# Side-chain mutations in a nanobody modelled against a phage tail assembly protein

The target is a phage tail assembly protein from Novosphingobium; the sequence used may represent one domain of it. The binding site is largely helical, with adjoining loops.

Target sequence: MAKATDDIPEQLVITLRKPVTLGDITYTELRLREPTVGEMIELGADEGWKADAKAIALISGVPEPAVRSLGVRDGKQASGYLARFLIDAPSTGAAD

Starting nanobody (VHH, 112 residues): EVQLVESGGGLVQAGGSLRLSCVASGIGKLSNAMAWYRQPPGNERDWVATIFLSATLYADSVKGRFTVSRDNAKNTLYLQMNSLEPEDTATYYCWDFFNDIWGQGTLVTVSS

Backbone model:
Amino acid sequence: MAKATDDIPEQLVITLRKPVTLGDITYTELRLREPTVGEMIELGADEGWKADAKAIALISGVPEPAVRSLGVRDGKQASGYLARFLIDAPSTGAAD
Amino acid sequence: EVQLVESGGGLVQAGGSLRLSCVASGIGKLSNAMAWYRQPPGNERDWVATIFLSATLYADSVKGRFTVSRDNAKNTLYLQMNSLEPEDTATYYCWDFFNDIWGQGTLVTVSS
């Protein structure tokens, strides 16, 4: 993870190891973007893989039922990208 | 509200190991996004590791030596530090991203 704070691409496209199908639509990739502040507020309430699935669905636009069918390796790659946006430059000292 | 308390710091020789703990107290719980930062003497606070959902991320300087983990039943965040170097000497802080709360810090001193 070189340059964890400065070099986050505006979009990450993940080609799925195993495509997922919901109804007549087959998803072969995820397109992830930076979450908004409002989206991060919503994501803070859940735990475990349920929270991962909600986050991925919200950020990629892929419906949550389809996201729940992702292979775990694809899911972890997506969550790893989202986690990079949580790394802030620290403030000086201990004060706020 | 939530208060974070770090512990486990101390004096250790280079090559040694320590495990730091960060316990959330009060009526709150650790959020889905927790991190460790450190402040070396006379320097700025630097990012060390982040745990968010199922993902863990590490600064290059600690990758392969430090492991962040959590135990939700104990409401505790951990940092396992192995192969410690004198340059790891710092006050270590845990940070809860969603609650925007810092702990008070625990001092780690690594002697050569």

Residues are numbered sequentially along each chain, not by an antibody convention. All structures and binding effects described here are computed, not measured.

In the starting model, the binder's CDR2 lies against target residues M40, W49, A51 and D52 and the stretch from S79 to I87. CDR1 meets the backbone of target L43 and D46, CDR3 touches M40 and L86, and the framework reaches A4, I87 and D88. Each trial mutates the parent sequence, meaning the best design at that point, and is compared with it.

## Trial 1: F52Y

Under the F52Y variant, interaction with the target is predicted to be essentially unaffected. Binder F52, in CDR2, packs against a hydrophobic patch formed by target M40, L82, A83 and L86, and tyrosine contacts the same residues. The patch appears to accommodate the added hydroxyl, which finds no hydrogen-bond partner on the target. The parent sequence keeps F52.

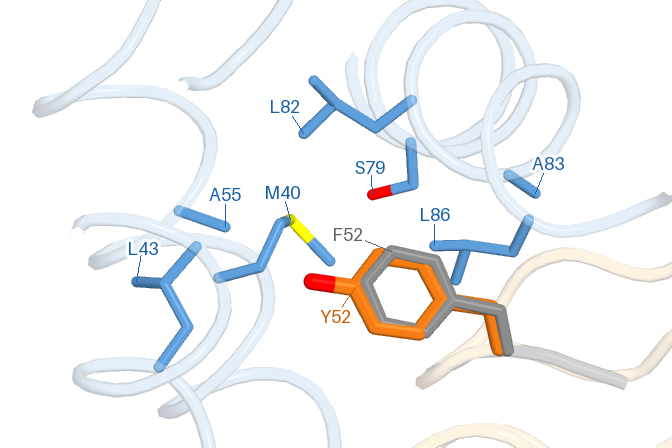
F52Y near target M40, L82, A83 and L86, with the old side chain in gray, the new one in orange and target residues in blue. These views use one predicted model apiece and draw its polar contacts as dashes; a bond that most other predictions lack is treated as absent in the text.

## Trial 2: A55F

The computed verdict on A55F is reduced binding. Binder A55, in CDR2, rests against target S79, whereas the phenylalanine variant cannot be placed on the target with confidence. A methyl group lying this close to a helix probably has no room to grow into an aromatic ring. The mutation is discarded.

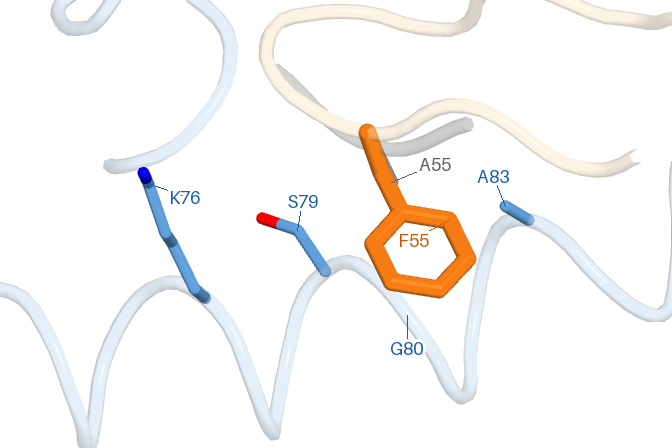
A55F with target K76, S79, G80 and A83.

## Trial 3: T56R

The T56R variant is expected to bind the target about as well as the parent sequence. Neither threonine nor arginine at this CDR2 position makes a consistent target contact. The added length and positive charge presumably remain in solvent, and T56 is retained.

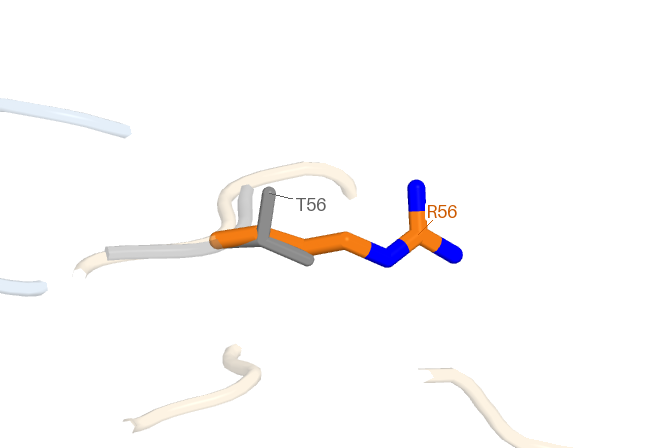
T56R, with no target residue close enough to be drawn.

## Trial 4: S54V

In the models, S54V appears to compromise binding. Binder S54, in CDR2, packs against target W49 and hydrogen-bonds to D52; with valine, no reliable binding mode emerges. Valine replaces a hydroxyl well suited to a carboxylate partner with a branched, nonpolar group. Loss of the hydrogen bond, added bulk or both could be responsible. S54 stays.

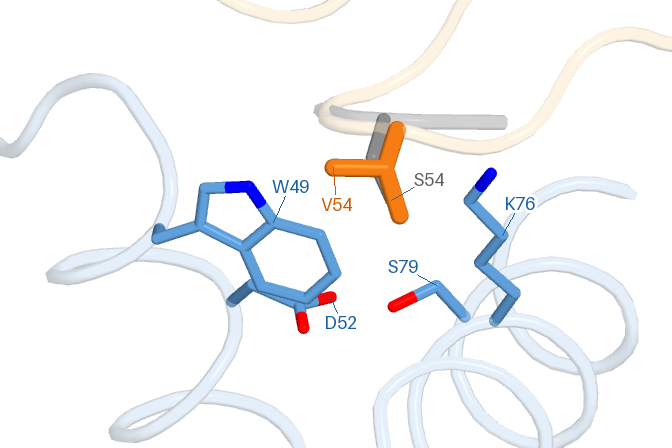
S54V with target W49, D52, K76 and S79.

## Trial 5: N32D

The predicted effect of N32D on affinity is detrimental. Binder N32, in CDR1, hydrogen-bonds to the backbone of target L43 and D46, while the position of the aspartate variant on the target is uncertain. Aspartate has nearly the same shape but lacks the amide NH2 that can donate to backbone carbonyls. It also brings negative charge near target D46 and E47, which may add to the penalty. The mutation is not adopted.

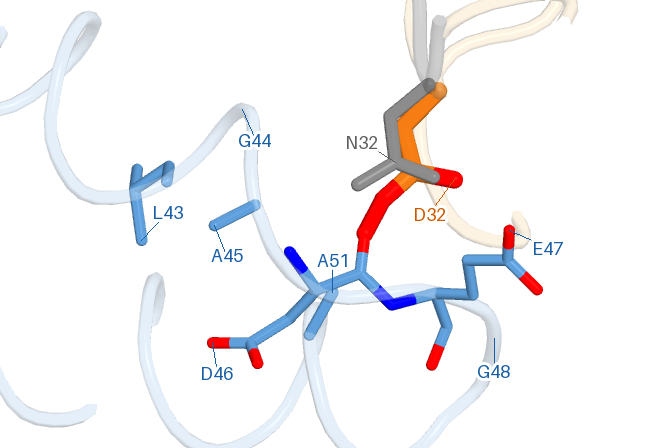
N32D beside the target segment from L43 to G48.

## Trial 6: F98Y

In terms of predicted binding, F98Y makes the binder far superior to the parent sequence. Binder F98, in CDR3, packs only against target M40. Tyrosine preserves that contact, adds packing against G44 and forms a hydrogen bond to the M40 backbone. The likely explanation is that the ring keeps its hydrophobic role while the hydroxyl reaches a main-chain partner, an opportunity that tyrosine did not find at position 52. F98Y is carried forward.

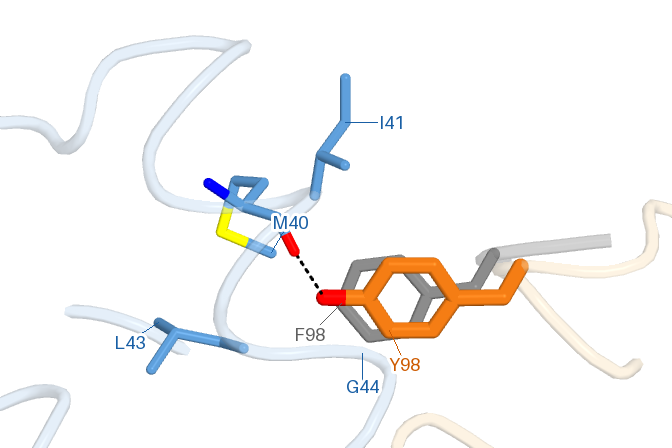
F98Y with target M40, I41, L43 and G44.

## Trial 7: L53I

With L53I, the modelled interaction with the target is disfavoured. Binder L53, in CDR2, packs against target A51 and D52. Isoleucine keeps both contacts and adds G48, and binder L57 picks up target I87, but neighbouring binder S54 loses a backbone hydrogen bond to D52. Branching closer to the main chain may displace the loop enough to break that bond, outweighing the extra packing. The parent sequence keeps L53.

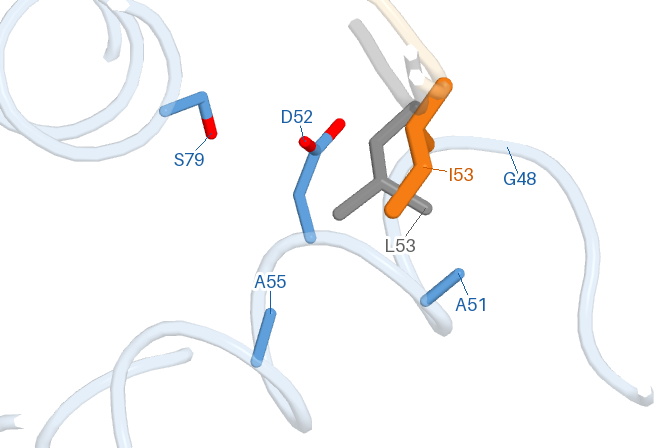
L53I with target G48, A51, D52, A55 and S79.

## Trial 8: L57I

The computed verdict on L57I is improved binding. In the parent sequence, binder L57 in CDR2 packs against target A83 and R84; isoleucine extends the contact to G80 and I87. Elsewhere, binder Y37 moves its hydrogen bond from the backbone of target D88 to that of I87, and binder W95 and W102 gain contact with target A89. The β-branched shape may fit better against the shallow helix surface at G80 and A83, although the more distant adjustments could also contribute. L57I joins F98Y in the parent sequence.

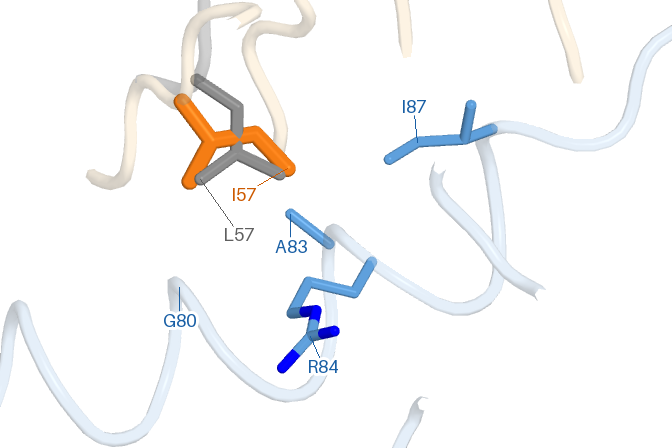
L57I with target G80, A83, R84 and I87.

## Trial 9: L30I

The L30I variant should, by prediction, bind about as tightly as the parent sequence. Binder position 30, in CDR1, has no persistent target contact as either leucine or isoleucine. A change in branching probably matters little where there is no target surface to fit. L30 is retained.

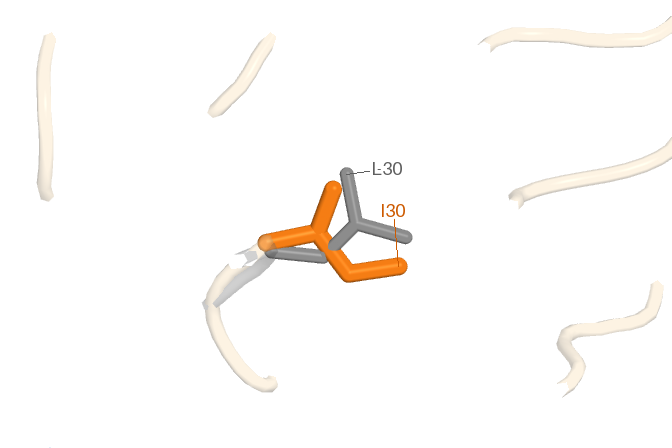
L30I, with no target residue within drawing range.

## Trial 10: F52V

F52V appears to compromise predicted binding severely. The ring of binder F52 spans target M40, L82, A83 and L86, and the valine variant yields no dependable arrangement of the complex. Valine is hydrophobic but probably too short to cover this patch, which brings together residues from two helical segments. The mutation is discarded.

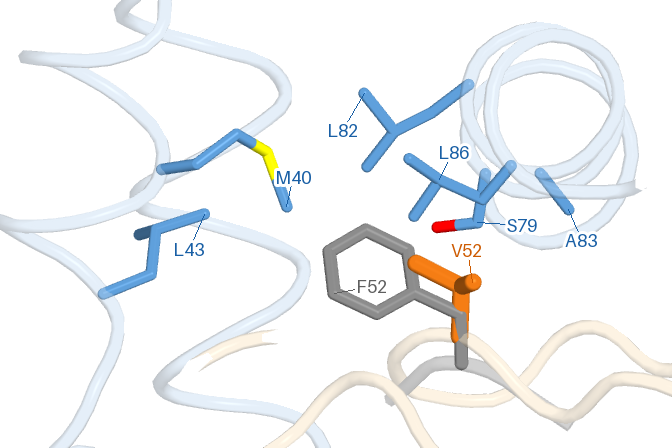
F52V with target M40, L43, L82, A83 and L86.

## Trial 11: W95Q

The expected effect of W95Q on affinity is beneficial. Binder W95, at the base of CDR3, packs against target A89 and P90, whereas glutamine makes no stable target contact. The binder shifts on the target: its Y37 trades the hydrogen bond to the I87 backbone for one to the D88 backbone and also packs against D88. Contacts of binder I57 with target I87 and of binder W102 with target A89 disappear.

Glutamine's own contacts do not explain the gain. One possibility is that removing the bulky indole lets the binder settle more favourably against this target loop. W95Q is carried forward with L57I/F98Y.

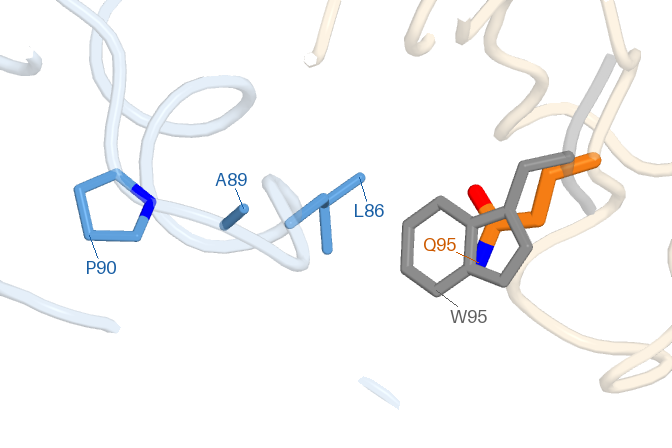
W95Q with target L86, A89 and P90.

## Trial 12: L30I

In terms of modelled binding, L30I leaves the binder on par with the parent sequence, which now includes W95Q. Even after the shift in binding position, neither side chain at this CDR1 site engages the target consistently. The result agrees with trial 9, and L30 stays.

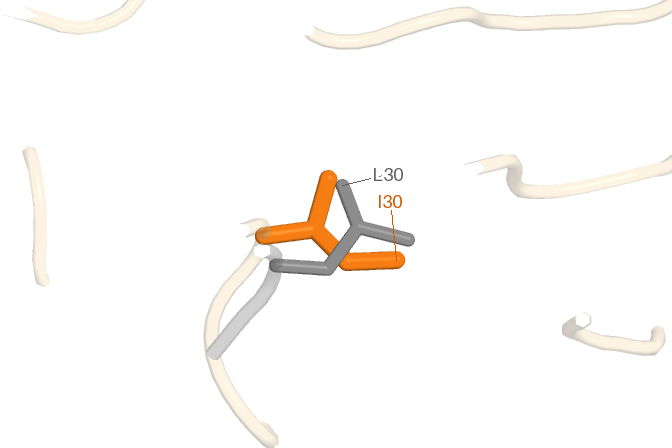
L30I in the W95Q-containing binder, with no target residue near enough to be shown.

## Trial 13: I57T

Under the I57T variant, interaction with the target is predicted to be strongly disfavoured. Binder I57 packs against target G80, A83 and R84, while threonine only grazes G80 and A83. Binder N32 also loses its hydrogen bond to the target L43 backbone, and a new bond from binder Q95 to target D88 does not compensate. Threonine is β-branched like isoleucine but smaller and polar. Since leucine also packs here, the position seems to need nonpolar bulk first, with branching as a refinement. I57 is retained.

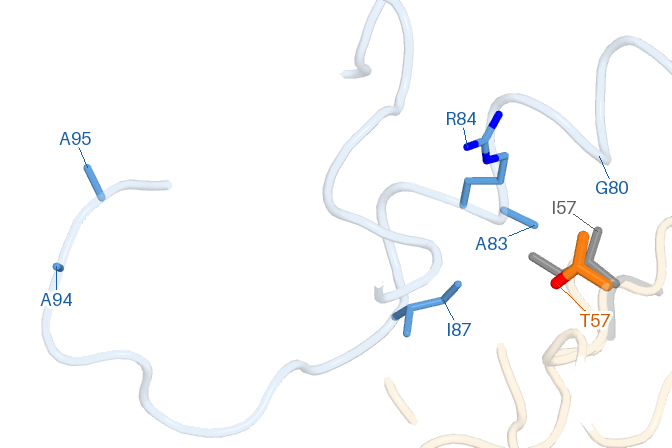
I57T with target G80, A83, R84 and I87.

## Trial 14: T56Q

The computed verdict on T56Q is essentially unchanged binding. Binder T56 has no regular target partner, and glutamine makes only marginal contact with target K76. Binder N32 gains packing against target G44, and binder F52 against L43, without an evident benefit. Together with T56R, this suggests a peripheral position that tolerates long polar side chains. The parent sequence keeps T56.

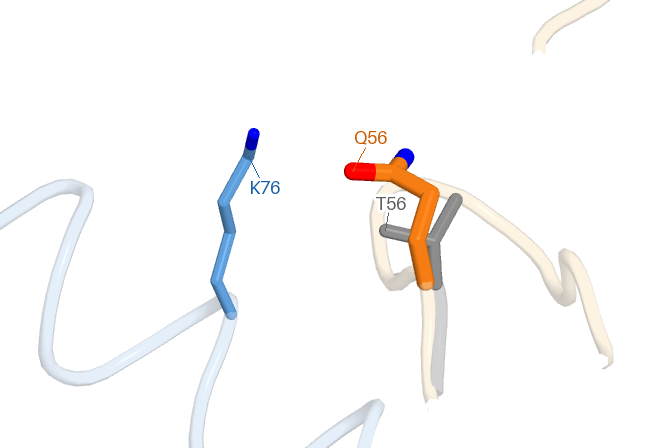
T56Q with target K76.

## Trial 15: L53W

The L53W variant is expected to bind the target far less tightly than the parent sequence. Where binder L53 packs against target A51 and D52, tryptophan keeps A51, leaves D52 and spreads over D46, E47 and G48. As with isoleucine, the backbone hydrogen bond from binder S54 to target D52 is lost. The indole probably does not fit the space that leucine occupies, and the acidic loop is a poor alternative for a large hydrophobic ring. The mutation is not adopted.

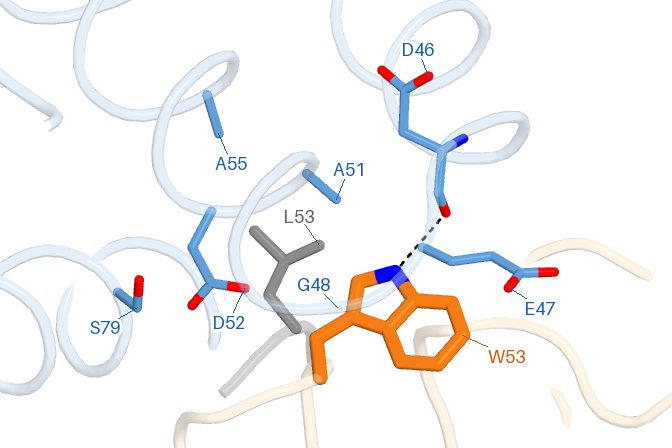
L53W with target D46, E47, G48, A51 and D52.

## Trial 16: N32P

According to the predictions, N32P appears to weaken binding. The hydrogen bonds from binder N32 to the backbone of target L43 and D46 give way to simple packing against A45. Proline has no hydrogen-bond donor and may also constrain CDR1. Aspartate and proline both lack a side-chain donor, which suggests that this is what the position requires. N32 stays.

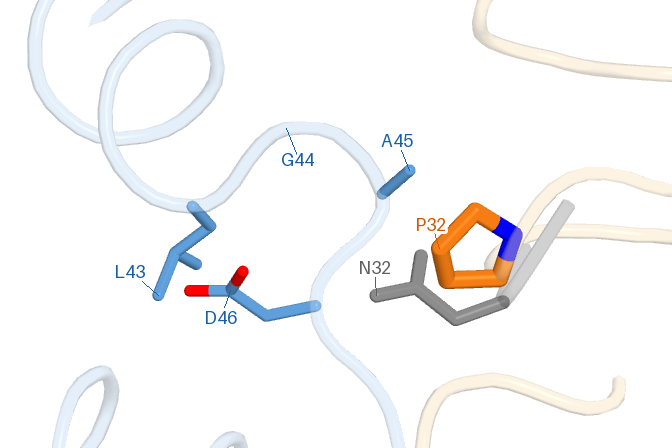
N32P with target L43, G44, A45 and D46.

## Trial 17: F52M

The modelled effect of F52M on affinity is detrimental. Methionine reaches the same target residues as binder F52, namely M40, L82, A83 and L86, so the contacts alone do not account for the loss. A flexible chain may fill the patch less well than a flat, rigid ring. This reading also fits the tolerance of tyrosine and the large penalty for valine. F52 is retained.

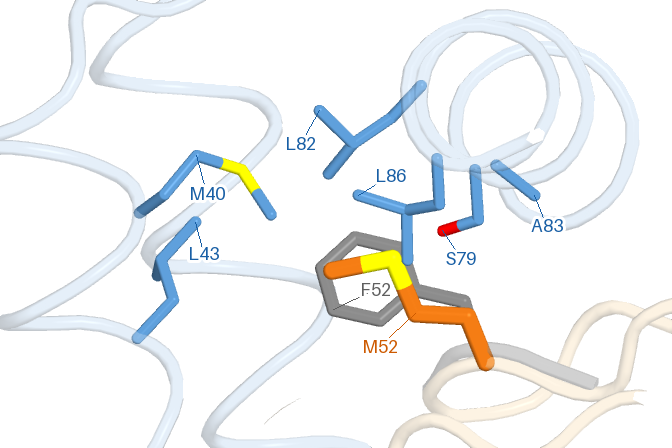
F52M with target M40, L43, L82, A83 and L86.

## Resulting design

The best design overall is L57I/W95Q/F98Y. It is predicted to bind far better than the starting nanobody, with moderate confidence in the modelled interface. Its model also contains a salt bridge between binder K29 and target E47, whose contribution no trial tests.

Final sequence: EVQLVESGGGLVQAGGSLRLSCVASGIGKLSNAMAWYRQPPGNERDWVATIFLSATIYADSVKGRFTVSRDNAKNTLYLQMNSLEPEDTATYYCQDFYNDIWGQGTLVTVSS

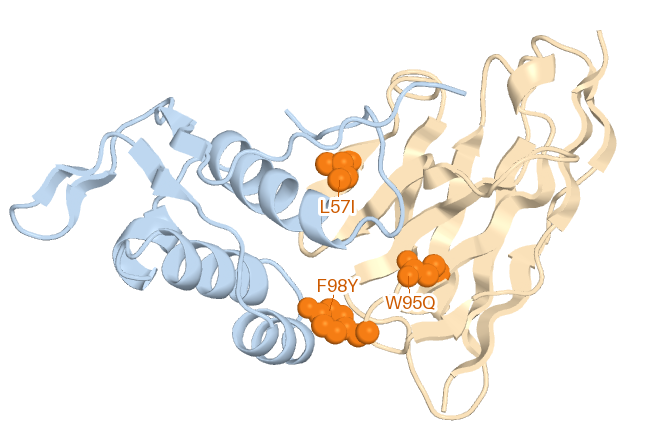
The whole final complex, with the target in pale blue, the binder in pale orange and the side chains that differ from the start as orange spheres.

## What the target wants from a binder

The predictions favour an interface built on CDR2 packing and anchored by hydrogen bonds from CDR1 and CDR3. Binder position 52 is best served by an aromatic ring, phenylalanine or tyrosine, over target M40, L82, A83 and L86. Position 57 calls for a sizeable aliphatic side chain against target G80, A83 and R84, with isoleucine preferred to leucine. At position 53, leucine fits target A51 and D52 while preserving the neighbouring backbone hydrogen bond.

Among the polar contacts, the models favour binder N32 for the backbone of target L43 and D46, binder S54 for target D52, and binder Y98 for the backbone of target M40. They also prefer a small residue at binder position 55, facing target S79, and glutamine over tryptophan at 95. Binder positions 30 and 56 are indifferent to the substitutions tried.

The changes to avoid, on these predictions, are removing the ring at 52, shrinking 57 to a polar residue, adding β-branching or bulk at 53 or 54, placing a ring at 55, and losing the donor at 32. Touching more target residues is not in itself an advantage: both substitutions at 53 widen the contact, yet both cost a hydrogen bond and are predicted to bind less well.